Q: How can a small protein grip a surface where a few nonpolar side chains lie among charged ones that water already solvates well? The target is methionine–tRNA ligase from Eubacteriales, possibly a single domain of it.

Its sequence is: MTKTKNDSIITYNDYMKLNLRIGKIIECEEVKKSKKLLCFKVRIGNRTRQILSGIKGYYEMDELVGKQVLVLENIQPATMAGMQSEGVILSAEDSEGNLALLVPDKNVDTGAEVY

The starting 72-residue minibinder is: MEELVKKIKSLAESSIVEFDEKERIVDVYEKVFSKAGKLVQKITEDEDFLAEIESIKYILDGDFVKIRIRLN

Predicted complex (target, then binder):
């Protein structure tokens, strides 16, 4: 299967619909029913979101807690493995299957806007 | 009582360990995050201890990571 990004042009208004924020992982836990999922509590400004992400095996949990990450916060919540996920922690994967979380180059306050 | 709790305290060395017997929670406070990961690895290598554990959470608590181990 050949899958490429949709290269349809979007407007600036479309881009501004994405509530992209820097969050800080303050809790990390394995999901017992899943080989790939980790469950996070992510601090974003003065709020905390539960977010599930399929990055188990790419990172050890002790290197994840405390880490700043790029979050799409205003995505429709989803149920994964019986748990509510309230956002997306963004990552990039290359053609060799190496996965990396997207992080700020420098520390910023939690909840920082991304533009 | 609490062979698992004694094992956790032994593995934690000089780190602070709190046991809430009523809630069946052991909290281990580590400043060095990689040591937290090694402690959890050593606990979960033992299948008998692993069978007694309901969940393990890593919780950022100031400059520490708190490893919260909930017992079955």
């Amino acid at each position: 299967m050949t899958k490429t990004k949709n290269d349809s042009i979007i407007t600036y208004n479309d881009y501004m619909k994405l509530n992209l924020r820097i969050g800080k992982i303050i809790e990390c836990e394995e999901v017992k029913k899943s080989k790939k999922l980790l469950c996070f509590k992510v601090r974003i400004g003065n709020r905390t979101r539960q977010i599930l992400s399929g990055i188990k095996g790419y990172y050890e949990m002790d290197e994840l807690v405390g880490k700043q990450v790029l979050v799409l916060e205003n995505i429709q919540p989803a149920t994964m493995a019986g748990m509510q996920s309230e956002g997306v922690i963004l990552s990039a994967e290359d053609s060799e299957g190496n996965l990396a979380l997207l992080v700020p180059d420098k520390n910023v306050d939690t909840g920082a806007e991304v533009y | 009582m609490e062979e698992l709790v004694k094992k956790i305290k032994s593995l934690a060395e000089s780190s602070i360990v709190e046991f809430d017997e009523k809630e069946r929670i052991v909290d281990v406070y580590e400043k060095v995050f990689s040591k937290a990961g090694k402690l959890v690895q050593k606990i979960t290598e033992d299948e008998d201890f692993l069978a007694e554990i309901e969940s393990i959470k890593y919780i950022l608590d100031g400059d520490f990571v708190k490893i919260r181990i909930r017992l079955n």

A: The binder has to repay the cost of displacing that water. Every structure and outcome here is computed, with no binding measurements behind it. Mutations are all in the binder, and each variant is made from and compared with the template, the best design so far.

Q: Does Y58K, in strand 3, favour binding or disfavour it?

A: It is predicted to disfavour it. An aromatic ring gives way to a flexible, positive side chain, but neither the start nor the variant has a reliable placement on the target, so contacts cannot explain why.

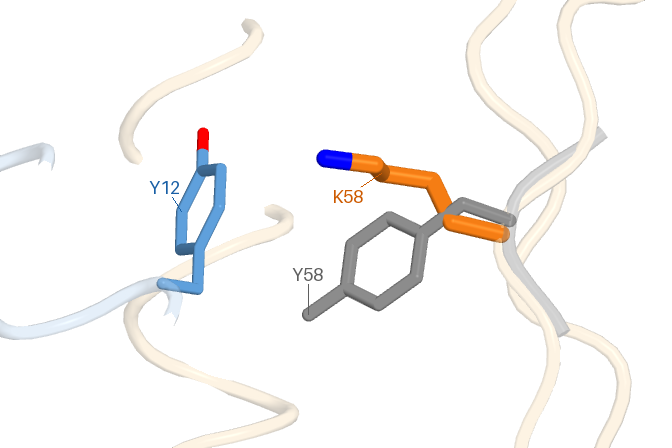
Y58K near target Tyr12, with the old binder overlaid on the new pose, the old side chain gray, the new one orange and target residues blue. Dashes in these pictures mark polar contacts in a single prediction; the text follows the consensus of the predictions, so the two can differ.

Q: Does I59F, next along the strand, weaken the interaction?

A: Yes, in the prediction it does. Phenylalanine keeps the position nonpolar while adding bulk, and the binder's placement stays uncertain.

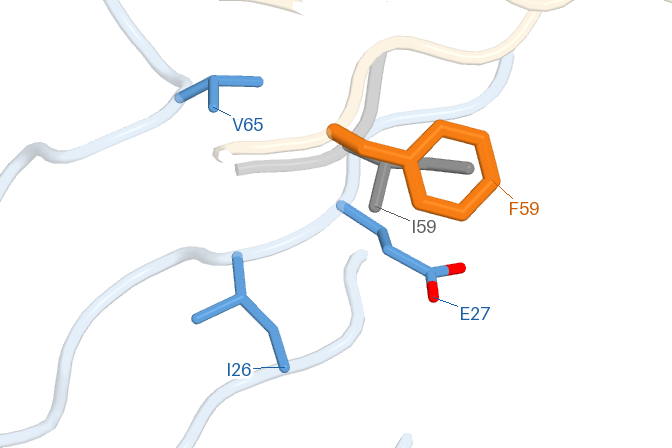
I59F with target Ile26, Glu27 and Val65.

Q: Would weaker binding be expected from I53P in a loop, with E54Y and L60I in strand 3?

A: Yes, weaker binding is predicted. Proline restricts the backbone, tyrosine replaces a charge and isoleucine shifts a branch point, but their effects cannot be separated here.

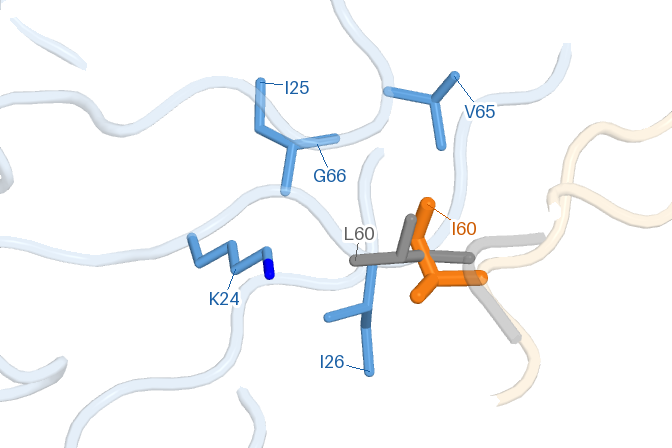
L60I with target Lys24, Ile25, Ile26, Val65 and Gly66.

Q: Might a variant with E54N, K57D and L60I be expected to bind more poorly?

A: Yes, poorer binding is expected. Strand 3 loses an acid at 54 and turns from positive to negative at 57, with no dependable pose to interpret.

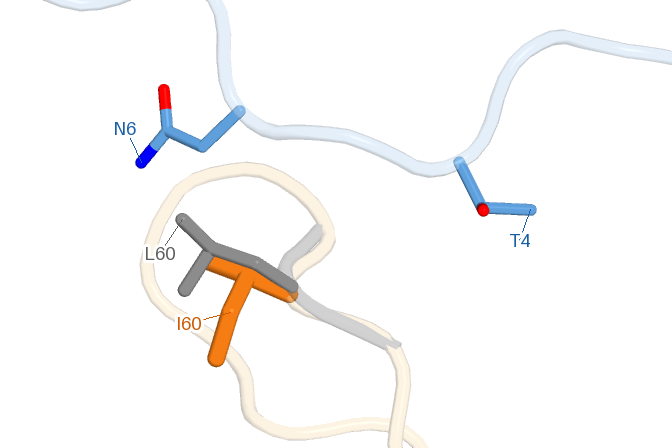
L60I near target Thr4 and Asn6, with the old binder overlaid on the new pose.

Q: Does K57N alone reduce binding?

A: Yes, it reduces predicted binding. Both replacements of Lys57 remove a positive charge, which might matter against an acid-rich site, though no trustworthy contacts show this.

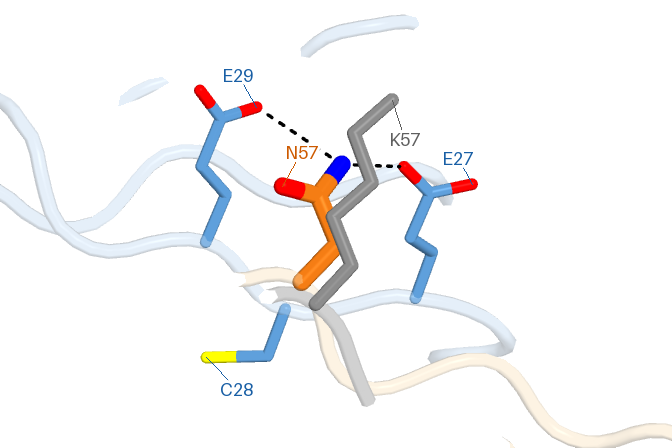
K57N with target Glu27, Cys28 and Glu29.

Q: Is binding favoured or disfavoured by Y58D?

A: Disfavoured, as modelled, and the pose remains unresolved. Either charge fares worse than tyrosine, suggesting that the ring is useful.

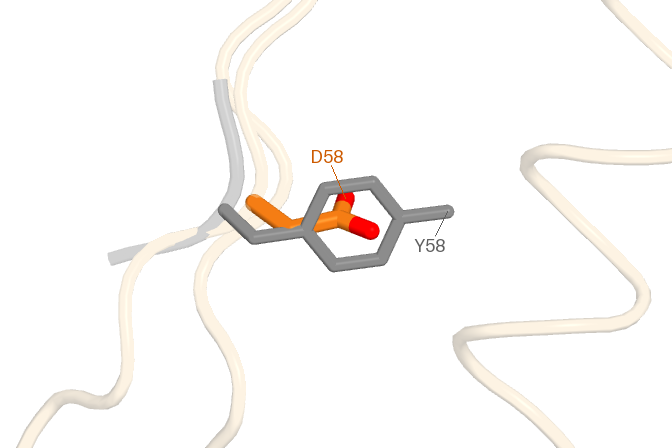
Y58D, with the old binder overlaid on the new pose and no target residue close enough to draw.

Q: Do E54D, S55D and L60I weaken the interaction?

A: Yes, the computed interaction weakens. Strand 3 has one acid shortened and another added. Repulsion from the target is conceivable, but there is no settled geometry to check.

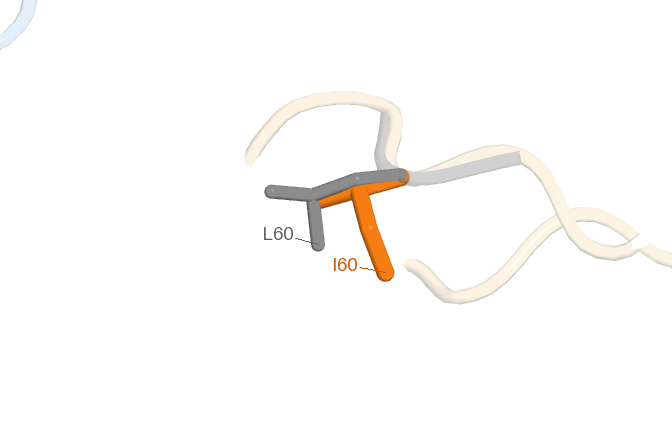
L60I, with the old binder overlaid on the new pose and no target residue within drawing range.

Q: Would the L60R variant be expected to bind less well than the template?

A: Yes, that is the prediction. A long, charged side chain replaces a nonpolar one without settling the pose, so extra positive charge is not automatically helpful.

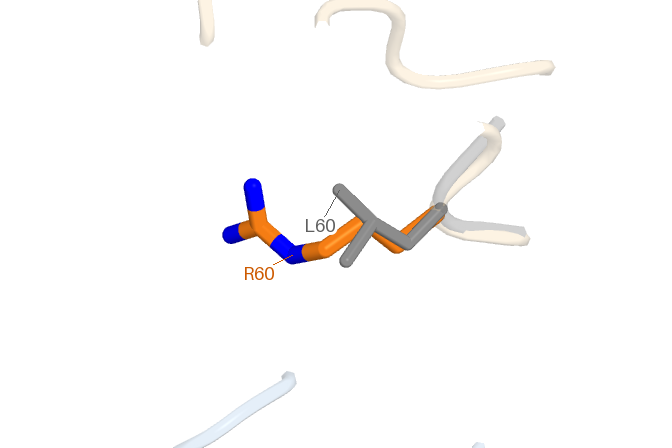
L60R, with the old binder overlaid on the new pose and no target residue near enough to show.

Q: Might the variant with L60I alone be expected to bind more poorly?

A: Yes, poorer binding is expected, again without interpretable contacts. Isoleucine is leucine's isomer, so shape may matter here. This mutation could also have burdened the earlier combinations containing it.

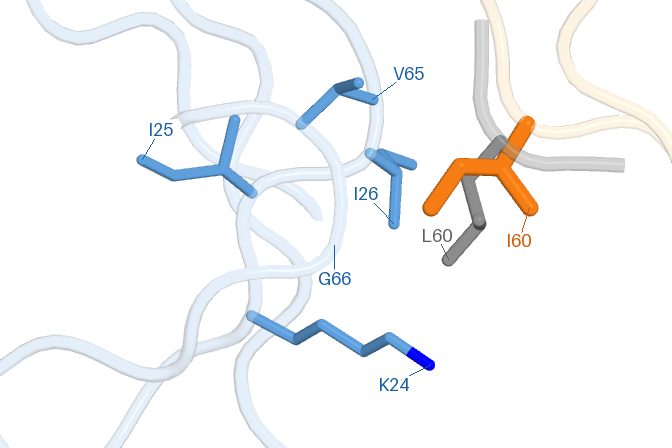
L60I beside target Lys24, Ile25, Ile26, Val65 and Gly66.

Q: Does F33E in helix 2, with Y58I and I59F, reduce binding?

A: Yes, modelled binding falls. The helix gains an acid, Tyr58 loses its ring, and I59F was already unfavourable alone. No single cause can be assigned.

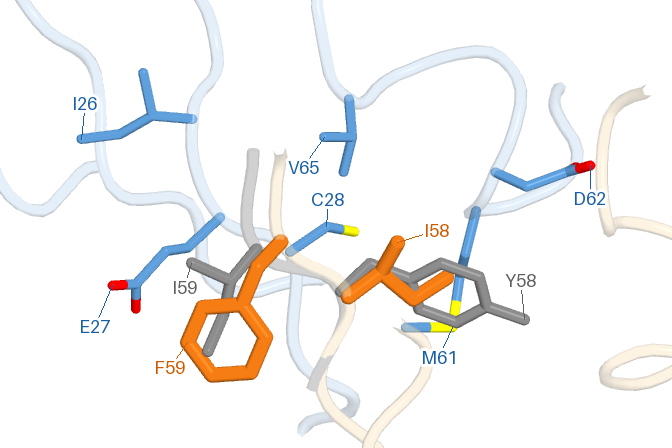
Y58I and I59F with target Ile26, Glu27, Cys28, Met61, Asp62 and Val65.

Q: Do E54D and S55G, with V65N in strand 4, favour binding or disfavour it?

A: They are predicted to disfavour it. All three new residues generally suit strands less well, so the binder's sheet may suffer, although that is only an inference.

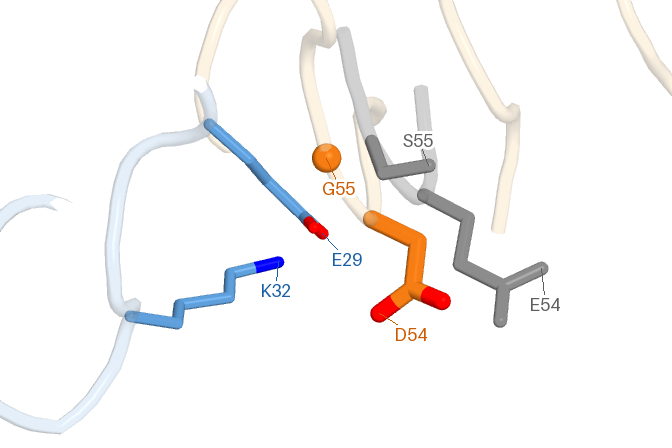
E54D and S55G with target Glu29 and Lys32.

Q: Is the interaction weakened by E54D, I59M and L60F?

A: Yes, according to the prediction. The acid shortens, while 59 and 60 stay nonpolar but change shape. With the docking still uncertain, the reason is unclear.

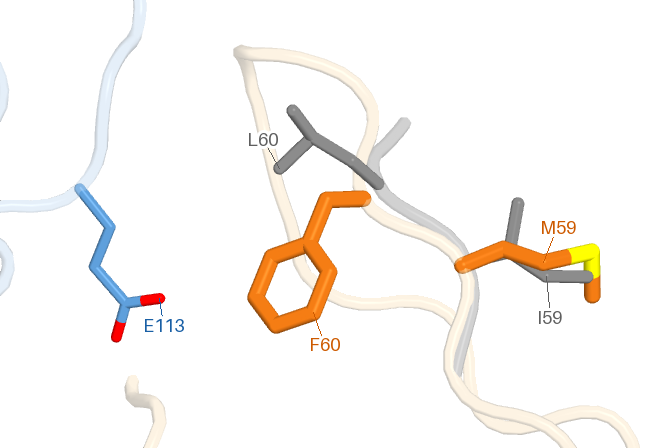
L60F and I59M with target Glu113, the old binder overlaid on the new pose.

Q: Is weaker binding to be expected from F33L and G37S in helix 2, plus Y58N?

A: Yes, weaker binding is predicted. Two aromatic rings go and a glycine gains a side chain, with no credible pose to apportion the effects. The starting design is still the template.

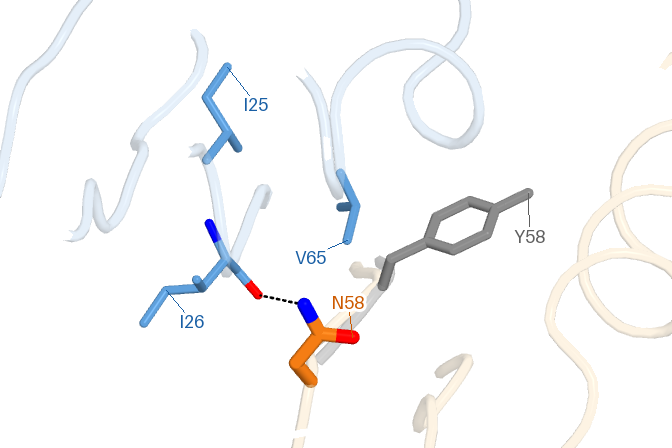
Y58N with target Ile25, Ile26 and Val65, the old binder overlaid on the new pose.

Q: Might I59V be expected to bind more poorly?

A: Yes, it is expected to. Contacts offer no explanation, but both smaller valine and larger phenylalanine trail isoleucine, hinting at a size preference.

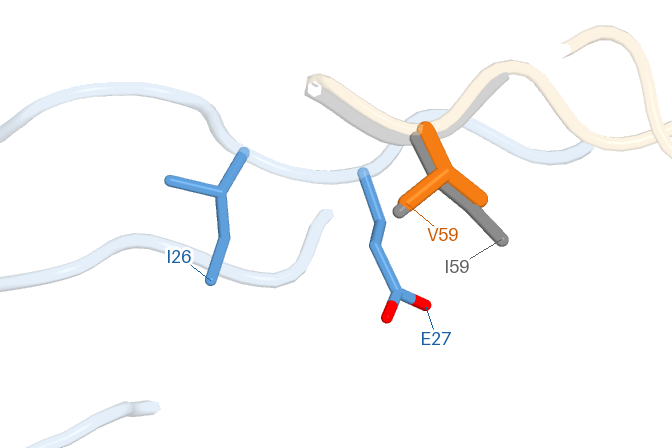
I59V with target Ile26 and Glu27.

Q: Does F33K reduce binding?

A: No, it increases predicted binding, and this variant becomes the template. With Phe33 the binder had no reliable placement. Now it has one, in which Lys33 of helix 2 rests against target Val65 and hydrogen-bonds to its backbone.

Lysine offers a hydrocarbon stem for packing and an amine for donating hydrogen bonds, which plausibly suits this spot. Glutamate and leucine lack that donor, though both were tried only alongside other mutations.

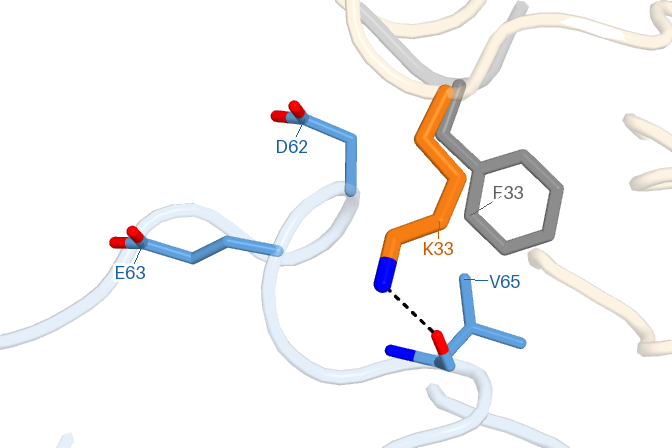
F33K with target Asp62, Glu63 and Val65.

Q: Does adding K9R, S34K and S55T favour binding or disfavour it?

A: It favours it in the prediction, and all three join the template. In helix 2, Ser34 only grazed target Asp62, whereas the longer, positive Lys34 forms a salt bridge with it. In strand 3, Ser55 hardly reached target Glu29, while Thr55, with its extra methyl group, lies against it. Position 9, in helix 1, makes no persistent target contact as either residue.

Elsewhere, binder Val40 now meets target Met61, binder Thr44 meets target Glu30, and binder Leu50 gains a backbone hydrogen bond to target Lys32. Packing is lost between binder Leu60 and target Lys24, and between the two chains' Val65 residues. The salt bridge is an appealing explanation, but no mutation is isolated.

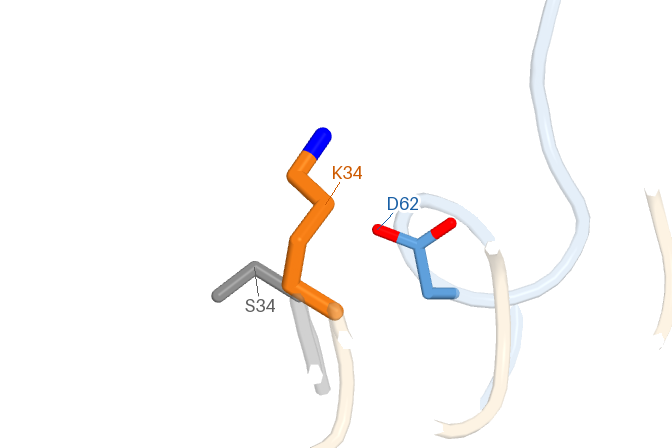
S34K with target Asp62.

Q: Does Q41K, in helix 2, weaken the interaction?

A: No, the modelled interaction tightens, and the mutation is kept. Gln41 made only glancing contact with target Glu60, whereas Lys41 lies against it and forms a salt bridge. Replacing a neutral amide with a complementary charge probably accounts for the gain.

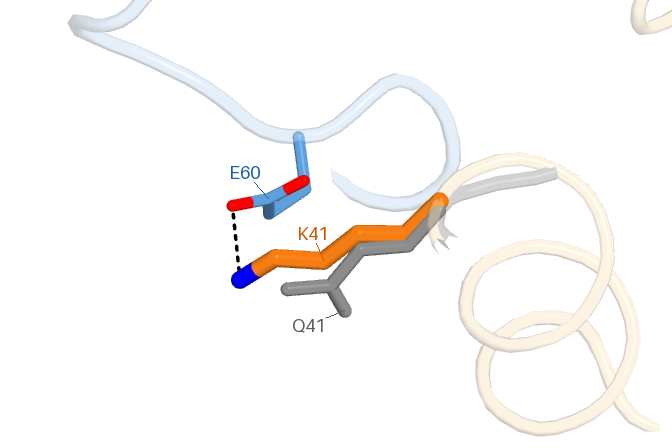
Q41K with target Glu60.

Q: Would the Y58N variant be expected to bind less well than this template?

A: Yes, far weaker binding is predicted, so the template stands. Tyr58 shares a backbone-to-backbone hydrogen bond with target Cys28 and nestles against target Met61, Asp62 and Val65. With Asn58, the binder no longer has a dependable pose. Asparagine could make the same backbone bond, so the likely loss is the ring's broad packing surface, consistent with every other replacement tried there.

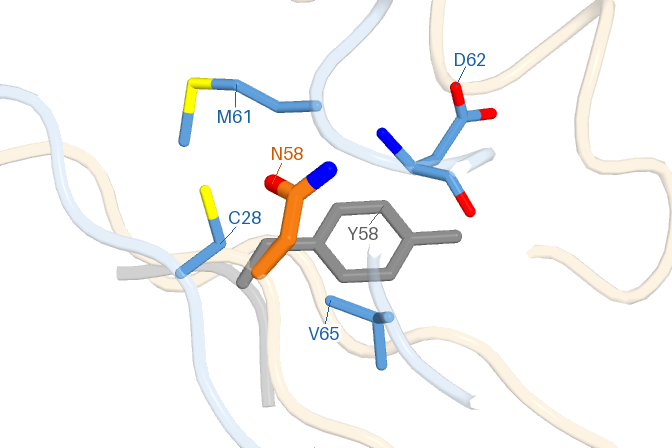
Y58N with target Cys28, Met61, Asp62 and Val65.

Q: Which design is best overall?

A: The one carrying K9R, F33K, S34K, Q41K and S55T. It is predicted to bind far better than the start, with a confidently modelled interface.

Its sequence is: MEELVKKIRSLAESSIVEFDEKERIVDVYEKVKKKAGKLVKKITEDEDFLAEIETIKYILDGDFVKIRIRLN

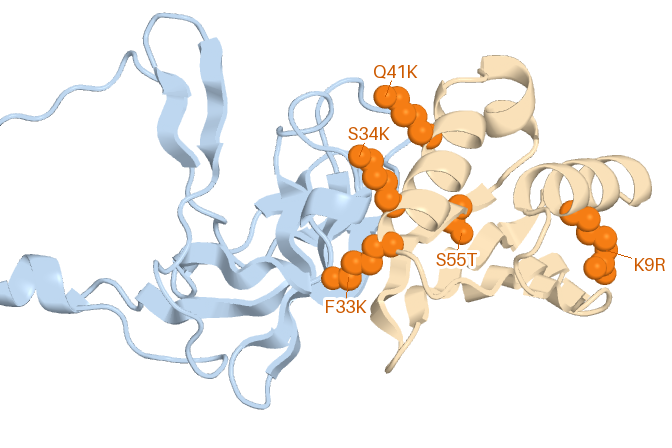
The whole final complex, with the target pale blue, the binder pale orange and side chains that differ from the start as orange spheres.

Q: What does this target want from a binder?

A: The predictions favour strand pairing supported by a helix. The backbones of binder Ile56, Tyr58 and Leu60 hydrogen-bond to those of target Glu30, Cys28 and Ile26, respectively, while binder Leu50 and Ile53 make backbone hydrogen bonds to target Lys32.

Along the strand, they favour an aromatic Tyr58 against target Met61, Asp62 and Val65, a positive Lys57 bridging to target Glu27, and nonpolar Ile59 and Leu60 fitted against target Glu27 and Ile26.

On helix 2, they favour compact Val40 and Thr44 against target Met61 and Glu30, and lysine at 41 paired with target Glu60. Lysine also helps at 33, and possibly at 34, although neither is among the final model's main contacts.

They argue against replacing Tyr58, removing the charge at 57, or reshaping 59 and 60, though only Tyr58 was also changed in a well-placed template. Positive charge appears useful where it meets a suitable partner, and unfavourable where it displaces the packing residues at 58 or 60.